User: The target is a thioesterase from Labrys, possibly just one domain of it.

Target sequence: MHLLDETVRPEWIDYNGHLYDGYYAVIFAKAVDEFLPRVGLTPAVRETTRHTIYTMETHVRFLWEVKLGTPVSVTCQVLDLDAKRVRIFLSMYDKVRNLVVATSEQLLMSIDQTDQPHAASWLPQSAAILEALLKEHANLPTPKDAGRSIAIKR

Starting binder: LSKEEFEEIRNGFERILKEAKSAEEFQEKQGKFFSRMMKKYNNSEEVFDYLISMQEYFDIEFRELLAQ

Reply: All structures and outcomes here come from computation, not from measurement.

User: Binder Met54, in helix 3, rests against target Pro141. After p.Met54Ala, does predicted binding go down?

Reply: No, it goes up instead, and this candidate becomes the current lead. Alanine keeps no steady contact with the target. The contacts don't explain the gain, though a long, flexible methionine may cost more to hold in place than it returns.

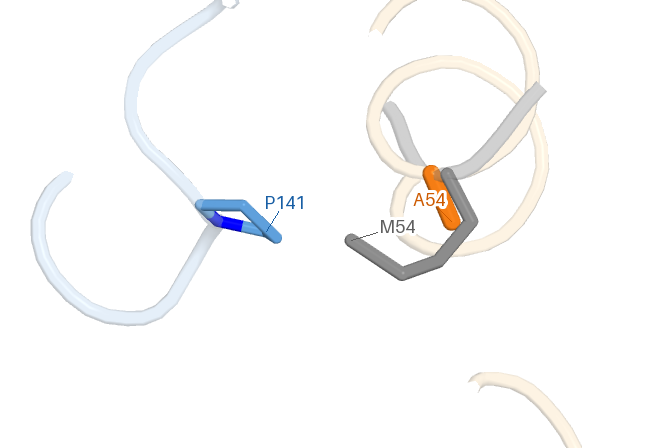
The p.Met54Ala site with target Pro141; the old side chain is gray, the new one orange and the target blue. Here and below, any dashes link polar atoms that lie close in one sampled model; the text counts only contacts that most of the models share.

User: Binder Glu61, in helix 3, forms a salt bridge with target Lys144. State whether p.Glu61Asp is favourable or unfavourable for predicted binding.

Reply: Strongly unfavourable. The salt bridge survives, but binder Glu56 loses its hydrogen bond to the backbone of target Asp145. The shorter acid may reach the lysine only by shifting the helix against this loop.

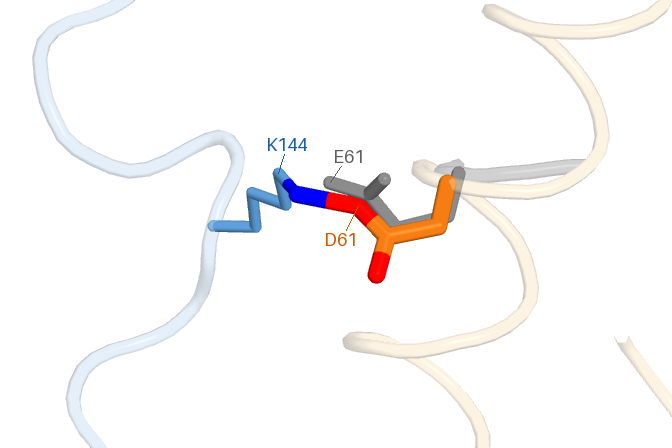
The p.Glu61Asp site with target Lys144.

User: In helix 2, binder Phe34 touches target Tyr93 and Asn98. In helix 3, Asp49 meets target Leu140, while Glu56 lies against target Pro143 and hydrogen-bonds to the backbone of Lys144 and Asp145. Is the target expected to be bound less tightly after p.Phe34Thr, p.Asp49Trp and p.Glu56His together?

Reply: Yes, less tightly. Thr34 loses target Tyr93, and Trp49 adds target Thr75. His56 leaves the loop for target Phe89, Val100 and Thr103, hydrogen-bonding to Ser91. Binder Asp59 also lets go of target Trp64. The losses probably outweigh the new contacts, but no single mutation can be blamed.

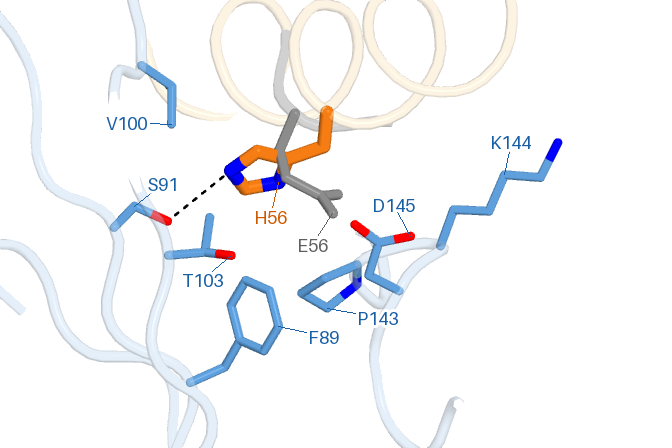
The p.Glu56His site with target Phe89, Ser91, Val100, Thr103 and Pro143 to Asp145.

User: Binder Phe48, in helix 3, leans on target Tyr93. Does modelled binding drop with p.Phe48Met?

Reply: Yes, sharply. The candidate has no reliable predicted placement, so its contacts are unknown. A rigid ring may support the tyrosine, or the binder's own fold, in a way methionine cannot.

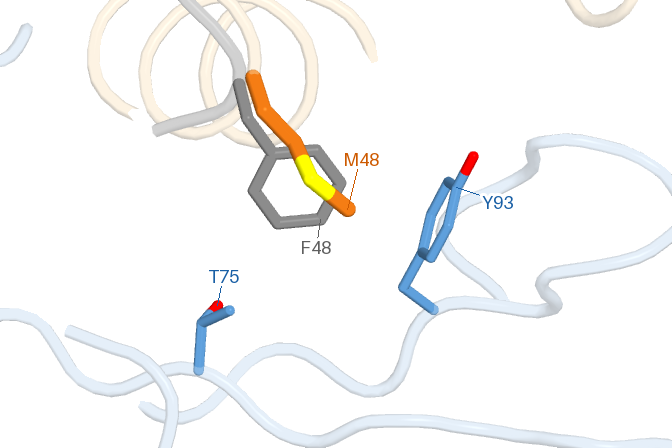
The p.Phe48Met site with target Thr75 and Tyr93.

User: Binder Tyr50, in helix 3, lies against target Pro141. Is p.Tyr50Lys predicted to be favourable or unfavourable?

Reply: Very unfavourable. Lysine hydrogen-bonds to the backbone of target Asn139. Meanwhile, binder Glu56 gives up target Pro143 and its backbone bonds to Lys144 and Asp145, moving to Ser91, Val100 and Thr103. That rearrangement may matter more than the missing ring.

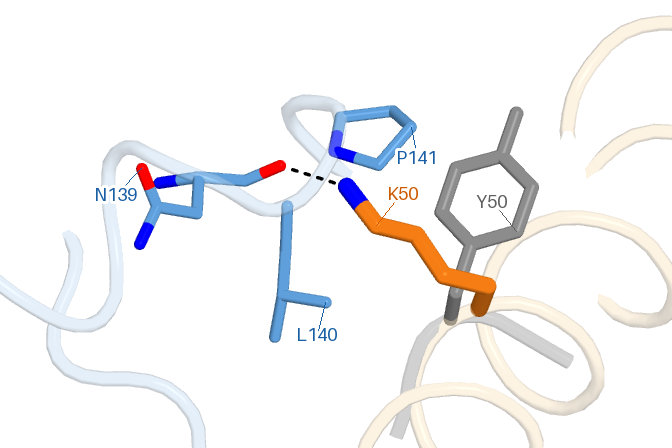
The p.Tyr50Lys site with target Asn139, Leu140 and Pro141.

User: Binder Ser53, in helix 3, also touches target Pro141. Will the modelled grip be looser after p.Ser53Pro?

Reply: No, tighter, and this candidate becomes the current lead, retaining Ala54. Proline touches the same target residue. It often disrupts helices, but here its nonpolar ring may suit Pro141 better than a hydroxyl does.

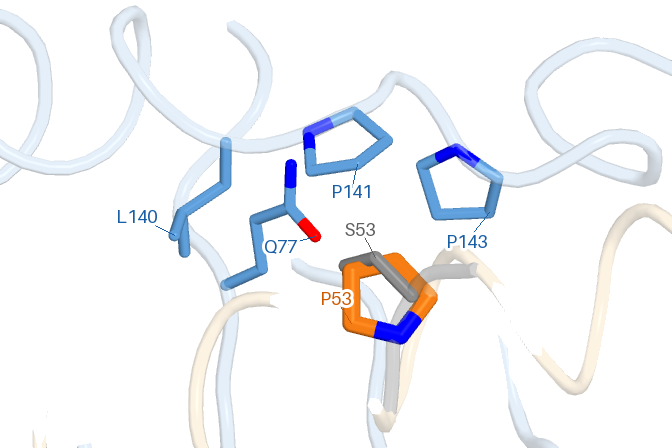
The p.Ser53Pro site with target Gln77, Leu140, Pro141 and Pro143.

User: Along helix 3, binder Tyr50 meets target Pro141, Ile52 sits against target Tyr93 and Val100, and Glu64 pairs with target Arg148. Does predicted binding fall with p.Tyr50Phe, p.Ile52Val and p.Glu64Leu combined?

Reply: Yes, a long way. Phe50 keeps its contact, but Val52 no longer reaches target Tyr93, and Leu64 trades the salt bridge for contact with target Lys153. Binder Ile60 also loses target Arg61. Thinner packing and the missing charge pair are both plausible causes.

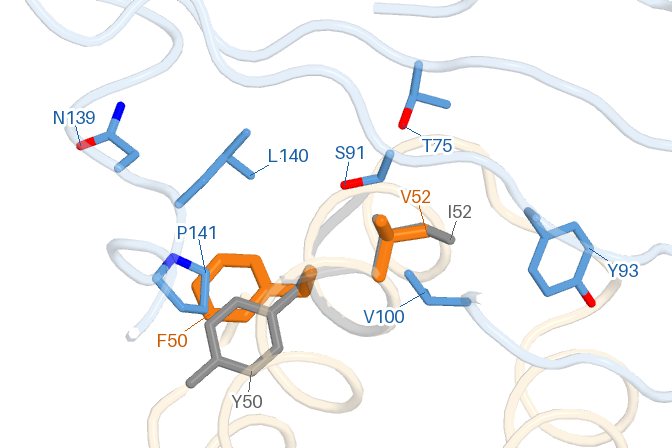
The p.Ile52Val and p.Tyr50Phe sites with target Tyr93, Val100, Leu140 and Pro141.

User: Binder Ile52 fits against Tyr93 and Val100 on the target's strands. State whether p.Ile52Trp helps or harms predicted binding.

Reply: It harms it severely, and no trustworthy bound arrangement emerges. Tryptophan is probably too bulky for the space isoleucine fills.

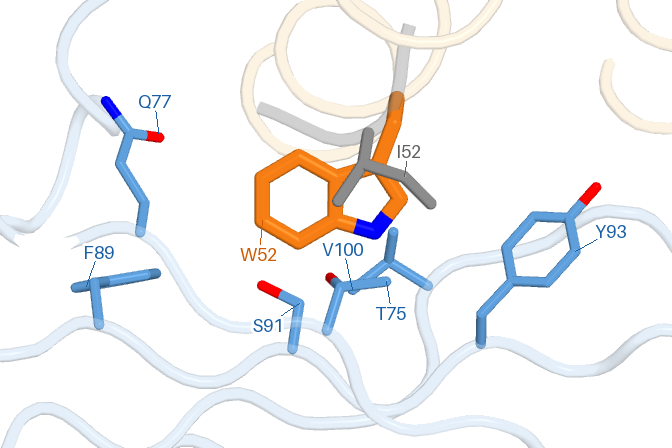
The p.Ile52Trp site with target Phe89, Ser91, Tyr93 and Val100.

User: Binder Ile60, in helix 3, contacts target Arg61, Lys144 and Asp145. Is the target expected to be held less tightly after p.Ile60Val?

Reply: No, about equally tightly, so the current lead stays. Valine keeps target Lys144 and Asp145 but drops Arg61, while binder Glu56 gains target Phe89. The extra carbon seems dispensable.

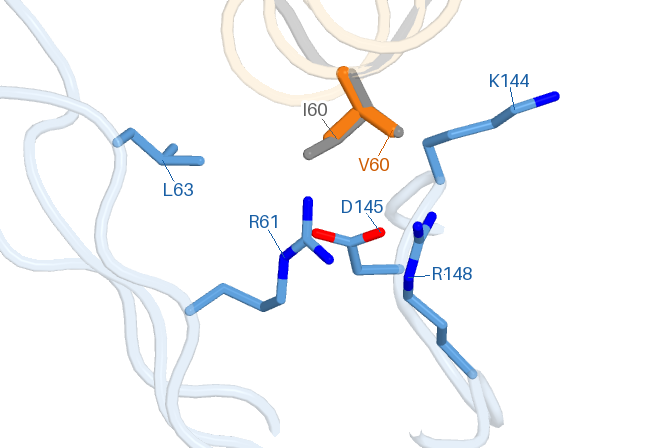
The p.Ile60Val site with target Arg61, Lys144 and Asp145.

User: Binder Phe34 covers target Tyr93 and Asn98. After p.Phe34Ala, does computed binding go down?

Reply: Yes, steeply. Alanine only grazes those residues, and binder Ile60 loses target Arg61, although binder Gln55 gains contact with target Val100. Removing the ring probably leaves a gap in the hydrophobic packing.

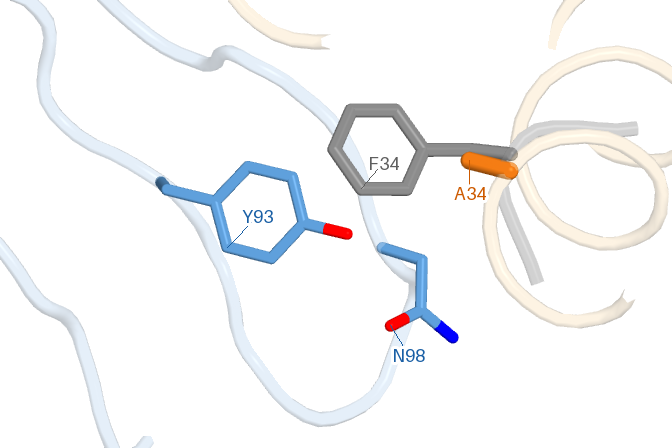
The p.Phe34Ala site with target Tyr93 and Asn98.

User: Binder Asp59, in helix 3, hydrogen-bonds to target Trp64. Is p.Asp59Thr favourable or unfavourable in the predictions?

Reply: Neither; it looks neutral and is not kept. Threonine gives up the bond and nestles against target Leu63 and Trp64. Binder Ala23, Gln27 and Gln55 gain contacts with target Trp64, Arg97 and Val100, respectively, while binder Ile60 loses target Arg61. Gains and losses seem to balance.

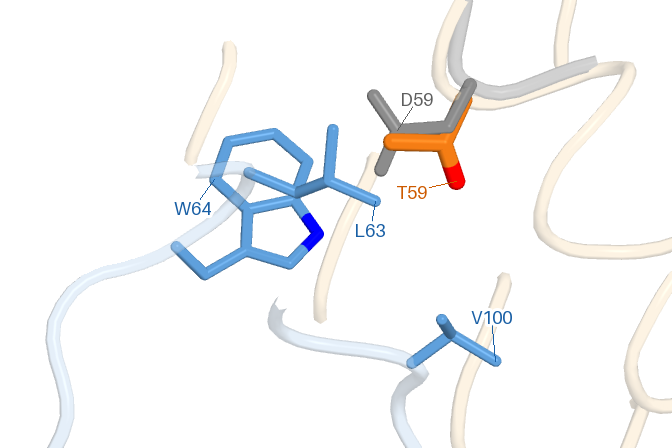
The p.Asp59Thr site with target Leu63, Trp64 and Val100.

User: Binder Tyr50 still rests on target Pro141. Will predicted binding be less tight after p.Tyr50Ala?

Reply: No, about as tight, and the current lead stands. Alanine just brushes target Leu140 and Pro141, while binder Phe6 picks up Pro141 and binder Pro53 reaches target Pro143. Neighbours appear to compensate, suggesting that the earlier trouble came from adding lysine more than from removing tyrosine.

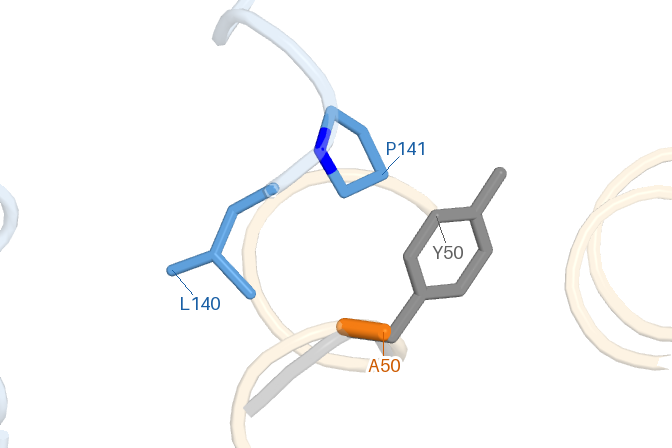
The p.Tyr50Ala site with target Leu140 and Pro141.

User: Binder Asp59 bonds to target Trp64, and Ile60 touches target Arg61, Lys144 and Asp145. Further along helix 3, Arg63 lies against target Leu63 and hydrogen-bonds to its backbone. Does modelled binding decline with p.Asp59Thr, p.Ile60Val and p.Arg63Leu together?

Reply: No, it rises, and all three mutations enter the current lead. Binder Thr59 and Leu63 both sit against target Leu63 and Trp64, while Val60 keeps target Lys144 and Asp145. Binder Ala23 gains target Trp64, Gln27 bonds to target Arg97, and Glu56 reaches target Phe89. A more nonpolar surface probably suits the target's leucine and tryptophan. The first two mutations look neutral separately, which points to p.Arg63Leu, but it is untested alone and may need them.

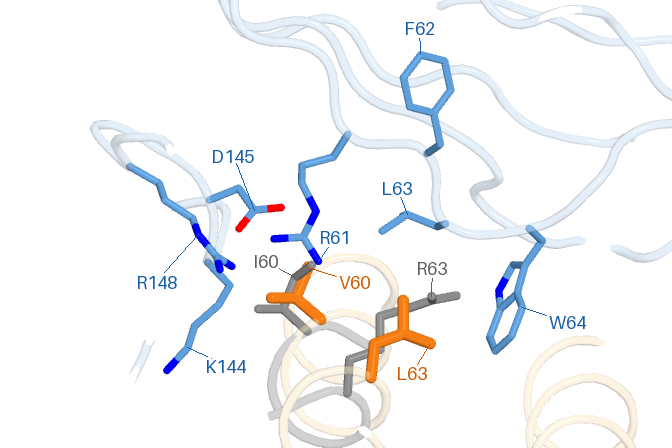
The p.Ile60Val and p.Arg63Leu sites with target Arg61, Leu63, Trp64, Lys144 and Asp145.

User: In helix 2, binder Gly31 skims target Arg97 to Leu99, and Ser35 skims target Asn98. Binder Asp49 touches target Leu140 and hydrogen-bonds to the backbone of target Met1. State whether combining p.Gly31Gln, p.Ser35Tyr and p.Asp49Val is favourable or unfavourable for predicted binding.

Reply: Unfavourable. Gln31 makes firmer contact with target Arg97 and Leu99, but Tyr35 adds little. Val49 loses the hydrogen bond and most of the Leu140 contact, and binder Glu64 loses its salt bridge to target Lys153. Those polar losses may be responsible, though the mutations cannot be separated.

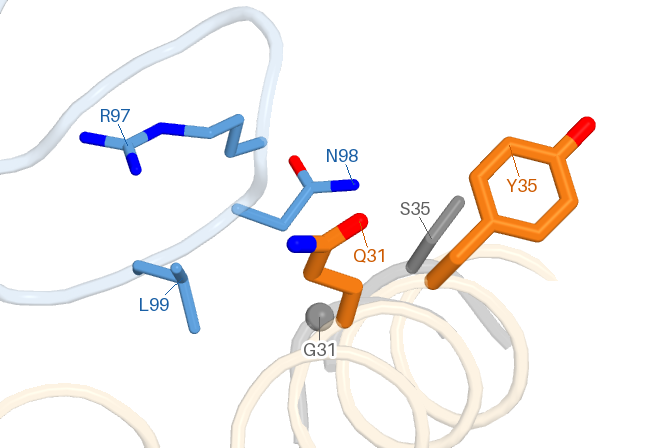
The p.Gly31Gln and p.Ser35Tyr sites with target Arg97, Asn98 and Leu99.

User: Binder Lys29, in helix 2, has no lasting contact with the target. Is the modelled hold looser after p.Lys29Met?

Reply: No, much the same, so the current lead remains. Methionine also stays clear of the target, which probably explains the indifference.

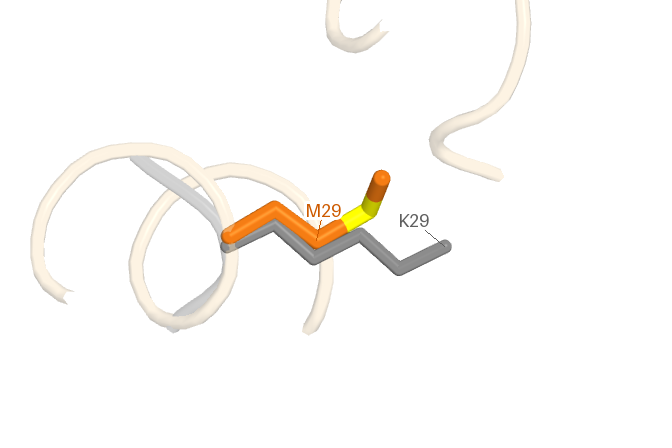
The p.Lys29Met site, with no target residue near enough to draw.

User: Binder Phe34 still meets target Tyr93 and Asn98. Does p.Phe34Met lower predicted binding?

Reply: No, it stays about level, and the mutation is not kept. Methionine holds target Tyr93 but loses Asn98, while binder Phe48 gains target Thr75. Alanine and threonine both give up close contact with Tyr93, so this position seems to need nonpolar reach more than aromaticity.

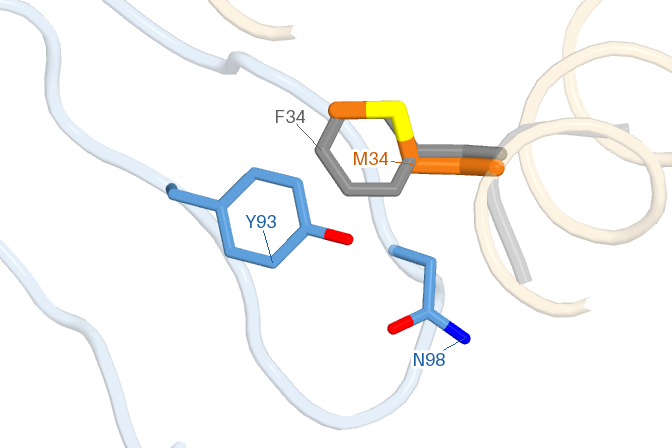
The p.Phe34Met site with target Tyr93 and Asn98.

User: Binder Lys39, in helix 2, makes no consistent target contact. Is p.Lys39Glu expected to be favourable or unfavourable?

Reply: Neither; it looks neutral, leaving the current lead in place. Glutamate finds no partner either, so the reversed charge is probably too remote to matter.

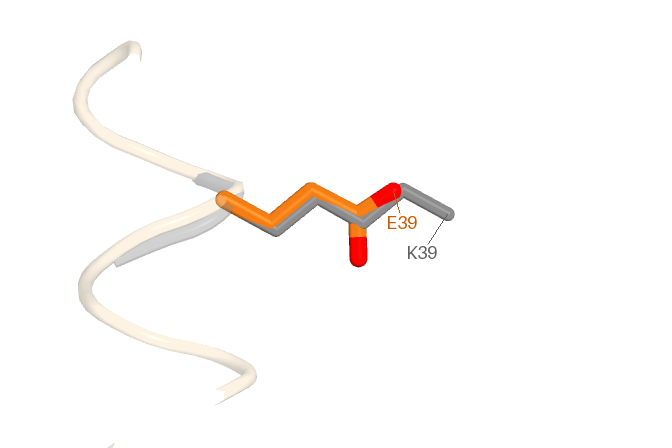
The p.Lys39Glu site, with no target residue within drawing range.

User: Binder Ala54 only grazes target Pro141. Is the target predicted to be bound less tightly after p.Ala54Ser?

Reply: No, about equally tightly, and alanine stays. Serine makes the same faint contact, and binder Phe48 gains target Thr75. Both small residues seem to fit where methionine fares worse.

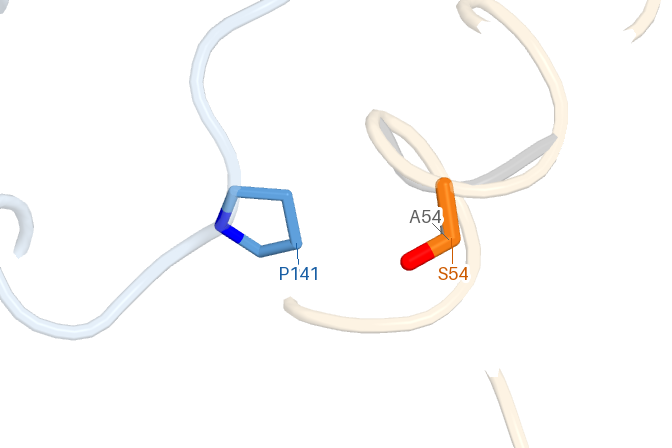
The p.Ala54Ser site with target Pro141.

User: Binder Gln27, in helix 2, touches target Trp64 and Leu99 and hydrogen-bonds to target Arg97. After p.Gln27Ala, does computed binding go down?

Reply: No, it stays roughly level, and the current lead holds. Alanine keeps only target Trp64, which binder Phe62 and Leu63 stop touching. The contacts don't explain why these losses cost so little.

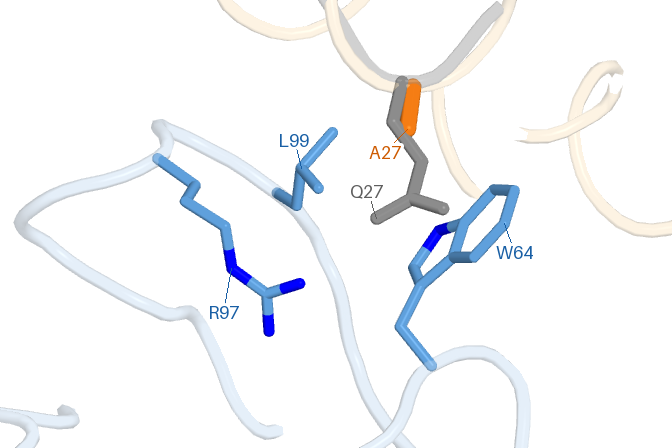
The p.Gln27Ala site with target Trp64, Arg97 and Leu99.

User: Which design is best overall, and what does this target want from a binder?

Reply: The best carries p.Ser53Pro, p.Met54Ala, p.Asp59Thr, p.Ile60Val and p.Arg63Leu. It is predicted to bind far better than the starting binder, with a confidently modelled interface.

Final sequence: LSKEEFEEIRNGFERILKEAKSAEEFQEKQGKFFSRMMKKYNNSEEVFDYLIPAQEYFTVEFLELLAQ

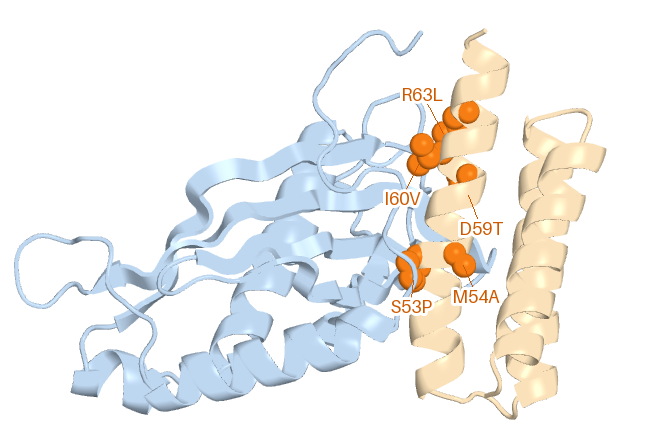
The final complex, with the target pale blue, the binder pale orange and side chains that differ from the start as orange spheres.

The predictions favor well-fitted hydrophobic side chains around target Tyr93 and Val100: phenylalanine at binder position 48, isoleucine at 52, and phenylalanine or methionine at 34. Beside target Pro141, they favor proline at binder position 53 and a small residue at 54. Near target Leu63 and Trp64, they favor binder Thr59, Val60 and Leu63 as a set.

Among polar contacts, they favor full-length glutamate at binder position 61, paired with target Lys144. Binder Glu56's backbone bonds to that loop, Glu64's salt bridges to target Arg148 and Lys153, and Asp49's bond to target Met1 also look worth keeping, though none is tested in isolation. Binder Gln55 bonds to the backbone of target Asn98 and Val100 in both the starting and final designs, but is never varied.

Binder positions 27, 29 and 39 tolerate the substitutions tried, and 50 accepts alanine. The predictions argue against alanine at 34, methionine at 48, lysine at 50, tryptophan at 52 and aspartate at 61.